A binder for this site on a Fis-type helix-turn-helix protein from Zetaproteobacteria faces a mixed chemical problem. The largely helical surface sets hydrophobic side chains, which favor burial, beside carboxylates, which are costly to strip of water. The binder is a 113-residue nanobody, numbered sequentially rather than by an antibody scheme. All structures and effects on binding described here are computed, not measured.

Target sequence: MKRILVIEDQTSIREIVSDLLREFELADTVAEADSIEQARQLLADACWDAIITDMSLSDGNILDLIESMQLQGYAFPPILLMSGFLYGESELRARKTGIRHILSKPFVPSKLIDCVQLMLESGRHAK

Starting nanobody: DVQLQASGGGSVQAGGSLRLSCVASQNISDFLMMGWYRQVPGSQRERVALIVDDLILYAGSVEGRFTISRDNAKNSIYLQMNNLKPEDSAVYYCRAKLRRVYWGQGTQVTVSS

Computed backbone of the complex, before any changes:
């Protein structure tokens, strides 16, 4: 029922996030992307209830992808943005795209779980 | 290599209590998550309780009756099981995850009606 996309190029981090989502039964389907290009394909091919993404990936910045897809009319589900350093202009840019959930890296696993639970509740209330 | 040793099982009448212990061979603060699972013959193992940092998740059937806790100094997690019911009878396994999953050998809990 819940489909979550995890976008992260570091394999160990991607696996930890996916494991937490599965073990806490926050998602029925967890899909993974290790690049912006792979993320683009998965976003085009399916609907998602939430996205958990790193800001910087090996092939670019996720905000570039999000902004370009929004200009084309794509409506993103709730997004959790993970970043090692986010302030000033970068934070404003993220918030202008509608991102309301930001988690500093290195993250505390329980904080990620709390954020995802809130994101999924917010989506439910949007009806 | 990580080893987990579960103990504290036994037989008890319905309404009784038991406390399970699981001792790890390394510092339990290193694990991403730890928990208790149970299995009756012919069924899959089911999650009973899970702990990640300060966050705890219980199966609905045990919530309010079971309490998971940890003691980092003793490299142990515990499961306090109160108001036991015959349907709680199972082999209880502790589980820890770092990069891979580790299981304890199990401890039998039998609840008589």
């Amino acid at each position: 029922m819940k489909r979550i996309l995890v976008i992260e190029d570091q394999t160990s981090i991607r696996e930890i996030v996916s494991d937490l989502l599965r073990e806490f039964e926050l998602a029925d389907t967890v899909a993974e992307a290790d690049s912006i290009e792979q993320a683009r394909q998965l976003l085009a091919d399916a609907c998602w209830d939430a996205i958990i993404t790193d800001m910087s990936l090996s092939d670019g910045n996720i905000l570039d992808l999000i902004e370009s897809m929004q200009l084309q009319g794509y409506a993103f589900p709730p997004i959790l943005l993970m970043s090692g350093f986010l302030y000033g202009e970068s934070e404003l840019r993220a918030r202008k795209t509608g991102i309301r959930h930001i988690l500093s890296k290195p993250f505390v696993p329980s904080k990620l779980i709390d954020c995802v639970q809130l994101m999924l509740e917010s989506g439910r209330h949007a009806k | 290599d990580v080893q987990l040793q579960a103990s504290g099982g036994g037989s008890v009448q319905a309404g009784g209590s038991l406390r399970l212990s699981c001792v790890a061979s390394q510092n339990i603060s290193d694990f991403l998550m730890m928990g208790w699972y149970r299995q009756v013959p012919g069924s899959q193992r089911e999650r009973v309780a899970l702990i990640v940092d300060d966050l705890i998740l219980y199966a609905g059937s045990v919530e309010g009756r079971f309490t998971i806790s940890r003691d980092n100094a003793k490299n142990s997690i515990y499961l306090q099981m109160n108001n036991l019911k015959p349907e709680d009878s199972a082999v209880y396994y502790c589980r820890a995850k770092l990069r891979r999953v580790y299981w304890g050998q199990g401890t039998q809990v039998t609840v008589s009606s």

Each variant is built on and compared with the working design, the best so far. Substitutions are always in the binder.

## Position 50

As long as Leu50Ile is included, the binder is predicted to track the working design closely. Both isomers of this CDR2 residue rest against the target's Glu23 and Phe24, so the position of the branch appears to matter little. Leucine stays.

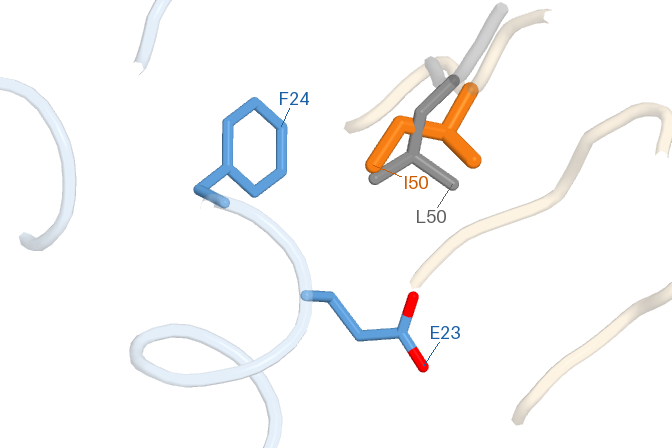
Leu50Ile beside target Glu23 and Phe24, with the old side chain gray, the new one orange and target residues blue. Throughout, dashed lines are the polar contacts of just the one model drawn; the text counts only contacts that most of the models share.

## Position 33

According to the structural model, Met33Gly decreases binding. The CDR1 methionine lies across the target's Asp19, Leu20 and Glu23, whereas the variant has no reliable placement. Glycine probably leaves a gap and loosens the backbone, and it is not kept.

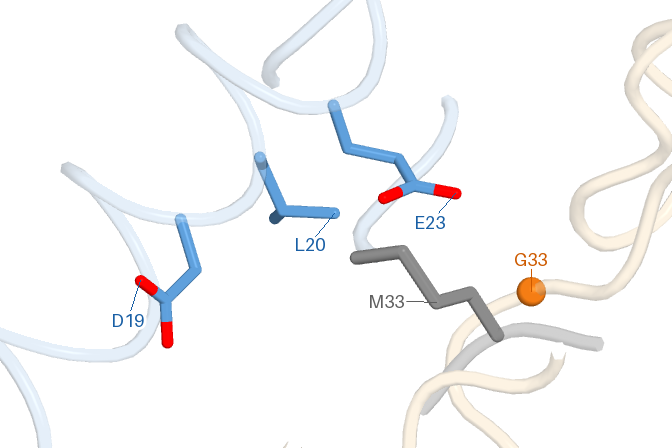
Met33Gly with target Asp19, Leu20 and Glu23.

## Positions 32, 57 and 95

Leu32Arg + Leu57Ile + Arg95Lys amounts to a probable impairment and is set aside. Originally, Leu32 in CDR1 meets the target's Ile16, Leu20 and Pro109, Leu57 in CDR2 touches Phe24, and Arg95 in CDR3 forms a salt bridge with Glu23. The new complex is too uncertain to interpret. A charge among hydrophobic residues or a shortened salt-bridge partner could be responsible, but neither is isolated.

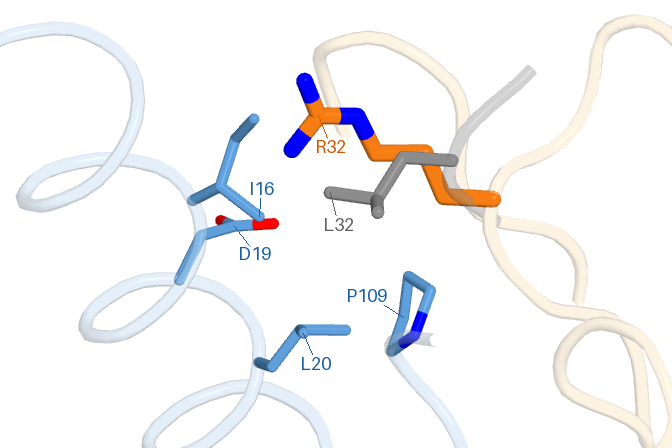
Leu32Arg with target Ile16, Asp19, Leu20 and Pro109.

## Positions 55, 57 and 95

Relative to the working design, Leu55Ile + Leu57Phe + Arg95Ser makes the predicted interaction weaker, and no dependable pose emerges. The two CDR2 leucines share the target's Phe24, with Leu55 also reaching Ser110 and Ile113. The variant reshapes both and removes the charge that pairs with Glu23, so the cause is ambiguous. None is retained.

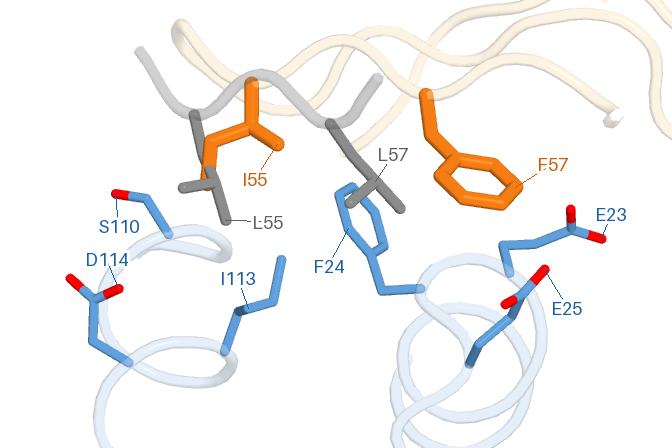
Leu55Ile and Leu57Phe with target Glu23, Phe24, Glu25, Ser110, Ile113 and Asp114.

## Position 95

With Arg95His alone, the binder is expected to underperform the working design, and its placement becomes uncertain. Histidine is shorter and mostly neutral, so it probably cannot replace the salt bridge to the target's Glu23. Arginine stays.

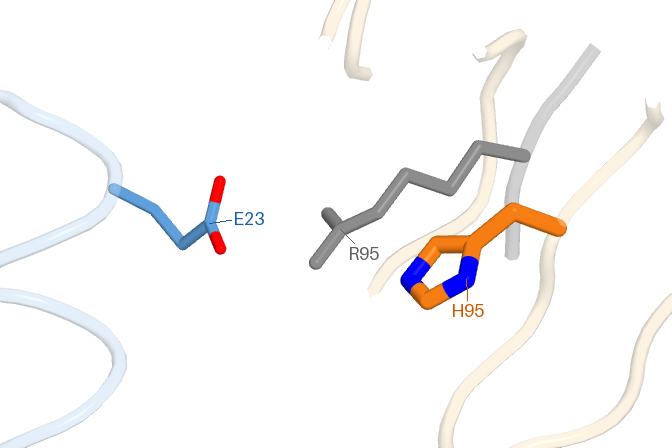
Arg95His with target Glu23.

## Position 57

According to the model, Leu57Lys increases binding, and it enters the working design. Lysine's methylene groups preserve leucine's contact with the target's Phe24. No new contact explains the gain, although a positive charge near Glu23 and Glu25 is plausibly favorable.

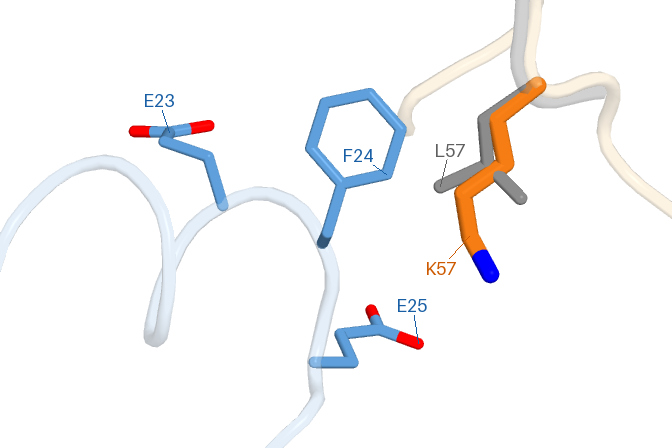
Leu57Lys with target Glu23, Phe24 and Glu25.

## Positions 33, 50 and 97

Met33Thr + Leu50Asn + Lys97Arg is a probable improvement, and all three are carried forward. Thr33 only grazes the target's Leu20 and Glu23, while Asn50 keeps Glu23 but releases Phe24. In CDR3, Arg97 retains lysine's salt bridge to Asp19 and adds contact with Ile16. Elsewhere, the binder's Arg95 gains a bridge to Asp19 and its Leu32 leaves Leu20. The set appears to trade hydrophobic packing for charge pairing, though no single substitution can be credited.

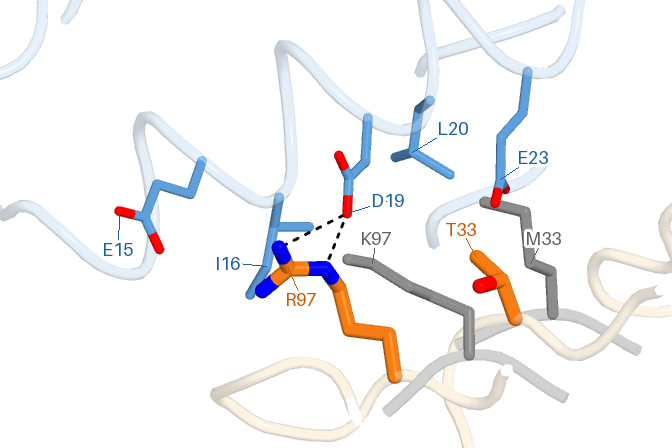
Met33Thr and Lys97Arg with target Glu15, Ile16, Asp19, Leu20 and Glu23.

## Position 57 revisited

Relative to the working design, Lys57Ala makes the computed interaction much weaker. Lys57 by now touches the target's Glu25 as well as Phe24. Alanine keeps only Phe24, and the binder's framework Tyr37 loses its hydrogen bond to Glu23. Since leucine also falls short of lysine, reach and charge together seem to matter. Lysine stays.

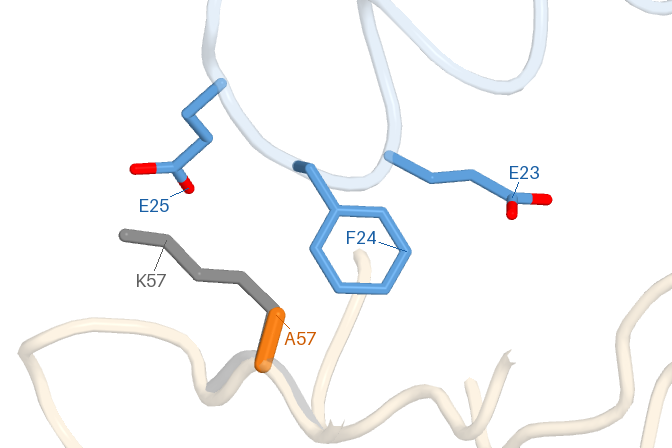
Lys57Ala with target Glu23, Phe24 and Glu25.

## Positions 32, 57 and 97

With Leu32Val + Lys57Asn + Arg97Asp, the binder is predicted to fall far behind the working design, with no trustworthy pose. The original residues contact the target's Ile16 and Pro109, Phe24 and Glu25, and Ile16 and Asp19, respectively. Removing two positive charges and placing a carboxylate near Asp19 is plausibly unfavorable, but the effects cannot be separated. The set is dropped.

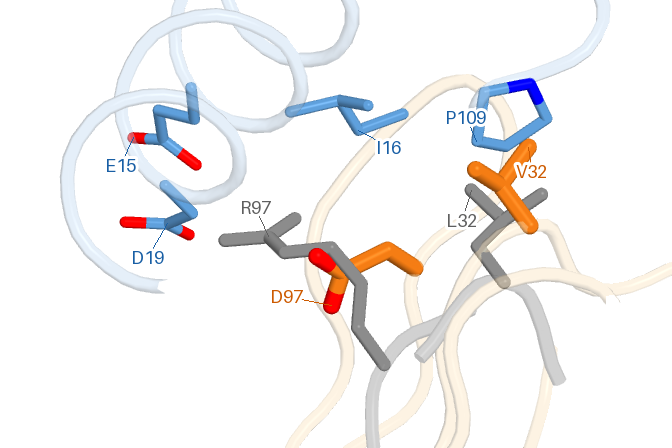
Arg97Asp and Leu32Val with target Glu15, Ile16, Asp19 and Pro109.

## Position 95 revisited

In the structural model, Arg95Leu sharply decreases binding and leaves the complex ill-defined. Arg95 now bridges both Asp19 and Glu23, one helical turn apart on the target. Leucine can pair with neither, which, as with histidine, suggests a need for a long cationic side chain. Arginine is retained.

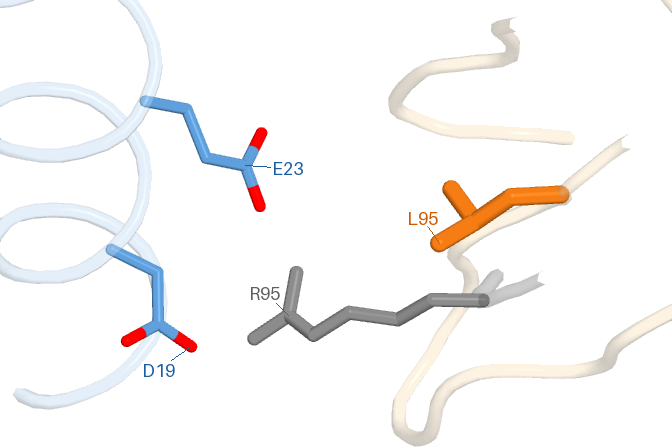
Arg95Leu with target Asp19 and Glu23.

## Position 55

Leu55Lys is a probable improvement and joins the working design. Lysine preserves the contacts with the target's Phe24, Ser110 and Ile113 and adds a salt bridge to Asp114. Its chain apparently does leucine's job while its amine reaches a further partner. The binder's Asn50 also gains a hydrogen bond to Glu23, and its Arg97 gains a bridge to Glu15 while packing less against Asp19.

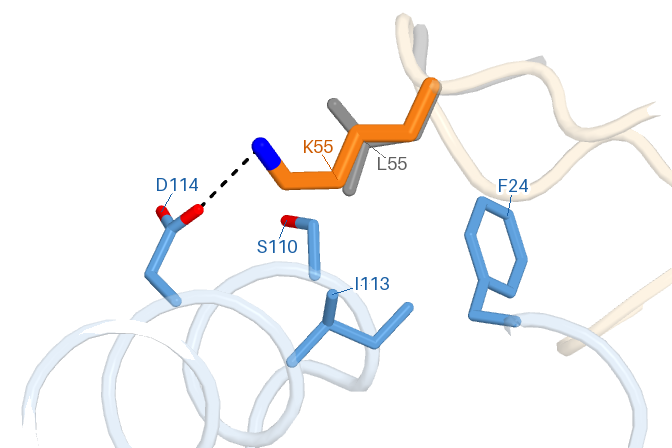
Leu55Lys with target Phe24, Ser110, Ile113 and Asp114.

## Position 99

Relative to the working design, Arg99Asn makes the predicted interaction neither stronger nor weaker. This CDR3 arginine merely brushes the target's Ser12, and asparagine has no persistent partner. Small shifts elsewhere, with Thr33 and Arg97 gaining packing and Asn50 losing its hydrogen bond, have little net effect. The position appears peripheral and is left unchanged.

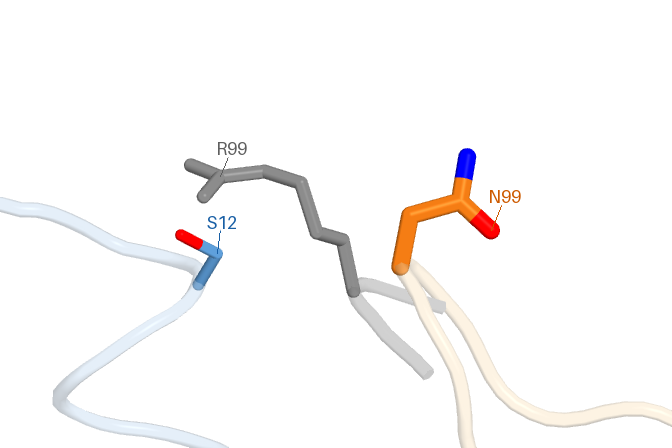
Arg99Asn with target Ser12.

## Position 97

With Arg97Lys, the binder is expected to underperform the working design by a wide margin. Arginine lies against the target's Glu15 and Ile16 and bridges both Glu15 and Asp19, whereas lysine keeps only the Asp19 bridge. The binder's Thr33, Tyr37 and Asn50 also lose hydrogen bonds to Glu23. Because charge is conserved, the broad guanidinium group is the likely advantage, and arginine stays.

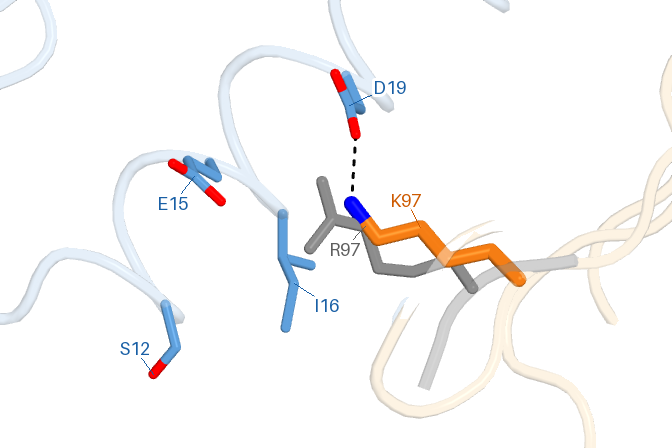
Arg97Lys with target Ser12, Glu15, Ile16 and Asp19.

## Position 33 revisited

According to the model, Thr33Tyr decreases binding. Threonine hydrogen-bonds to the target's Glu23, while tyrosine bonds to Asp19 and rests on Asp19 and Leu20. These gains come with losses: the binder's framework Arg47 gives up its bond to the Glu23 backbone and its packing on Glu25, and its Val52 leaves Leu20. The rigid ring may displace its neighbors, and threonine is kept.

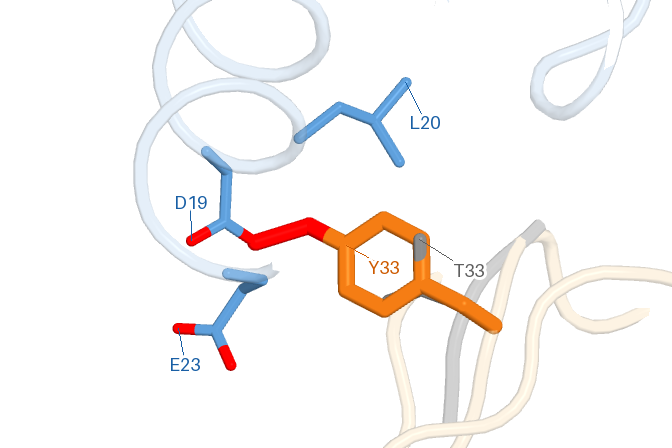
Thr33Tyr with target Asp19, Leu20 and Glu23.

## Position 56

Ile56Ala is a probable impairment, and a large one. Both side chains only skim the target's Phe24, so direct contact does not explain the result. The adjacent Lys55 loses its contact with the target's Ile113, suggesting that bulk here supports the shape of CDR2. Isoleucine stays.

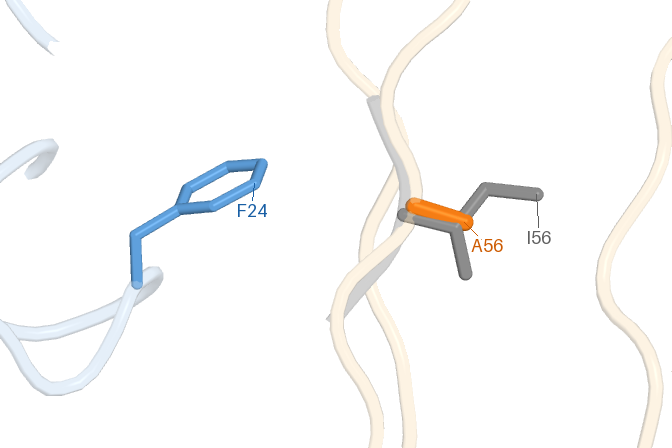
Ile56Ala with target Phe24.

## Position 32

Relative to the working design, Leu32Ala makes the predicted interaction stronger, and it is adopted. Alanine keeps the contact with the target's Ile16 but gives up Pro109. The binder's Thr33 gains packing against Glu23, while Asn50 loses its hydrogen bond there. These changes do not clearly account for the gain, though a smaller residue may let CDR1 settle more comfortably.

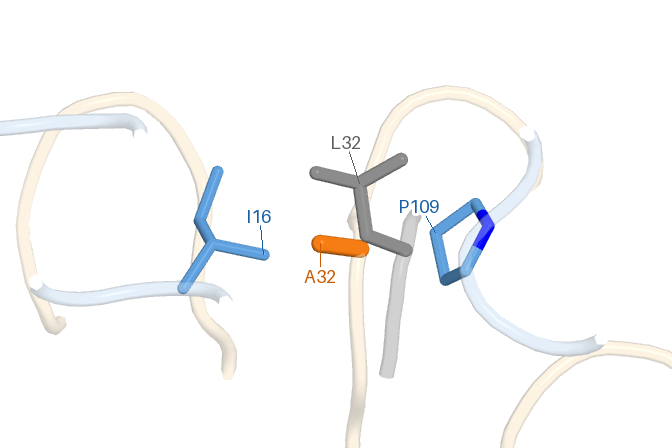
Leu32Ala with target Ile16 and Pro109.

## Position 58

With Tyr58Leu included, the binder is predicted to track the working design closely. Either CDR2 side chain makes only glancing contact with the target's Glu25, so the aromatic ring seems to contribute little. The substitution is not carried forward.

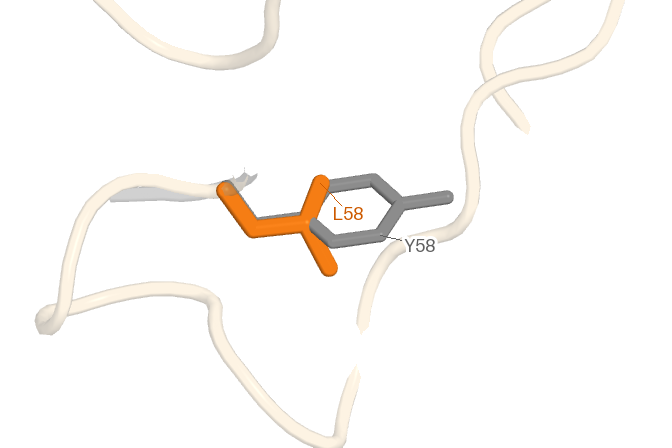
Tyr58Leu, with no target residue close enough to be drawn.

## Position 56 revisited

According to the model, Ile56Tyr leaves binding essentially unaffected. Tyrosine, like isoleucine, scarcely reaches the target's Phe24. Taken with the alanine variant, this suggests that the position needs bulk more than a particular shape. Isoleucine is retained.

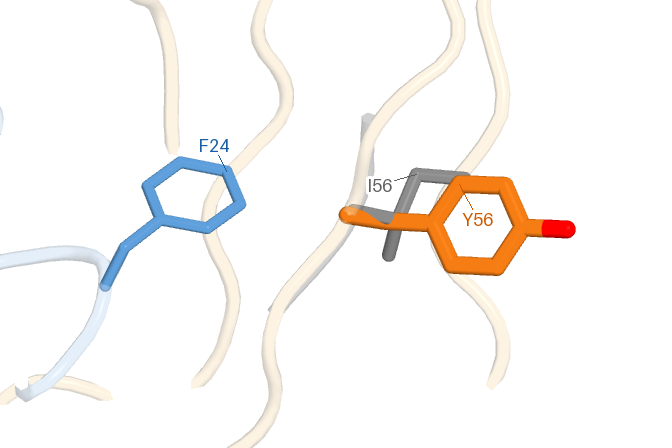
Ile56Tyr with target Phe24.

## The resulting design

The best design carries Leu32Ala + Met33Thr + Leu50Asn + Leu55Lys + Leu57Lys + Lys97Arg. It is predicted to bind far better than the starting nanobody, and its interface is modelled with confidence.

Final nanobody: DVQLQASGGGSVQAGGSLRLSCVASQNISDFATMGWYRQVPGSQRERVANIVDDKIKYAGSVEGRFTISRDNAKNSIYLQMNNLKPEDSAVYYCRARLRRVYWGQGTQVTVSS

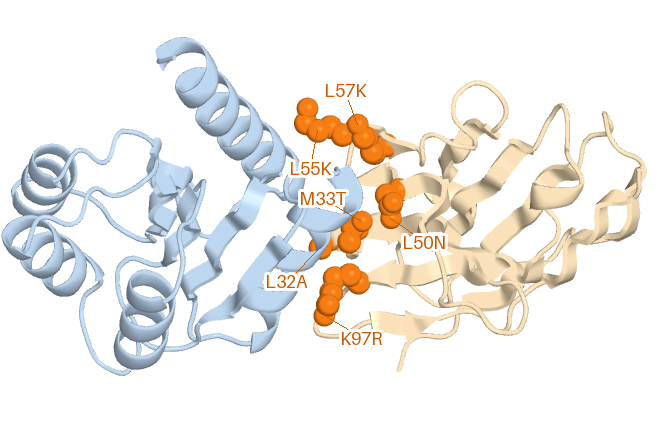
The whole final complex, with the target pale blue, the binder pale orange and side chains that differ from the start as orange spheres.

## What the target asks of a binder

The predictions favor long cationic side chains placed at specific carboxylates. Arginines at binder positions 95 and 97 each span two, Asp19 and Glu23 for the first and Glu15 and Asp19 for the second. Lysines at 55 and 57 lay their chains against the target's Phe24 and pair with Asp114 and Glu25, respectively.

Around these, the modelled interface uses a small residue at 32 against the target's Ile16, and threonine at 33 and asparagine at 50 against Glu23. Three binder residues are never varied, so their roles rest on the structure alone: Arg47 engages Glu23 and Glu25, Val52 fills the patch formed by Leu20, Phe24, Pro109 and Ile113, and Asp53 hydrogen-bonds to Ser110. Position 56 appears to need bulk, while 58 and 99 tolerate the changes tried.

The predictions argue against removing the charge at 57 or 95, replacing Arg97 even with lysine, placing glycine or tyrosine at 33, and trimming 56 to alanine.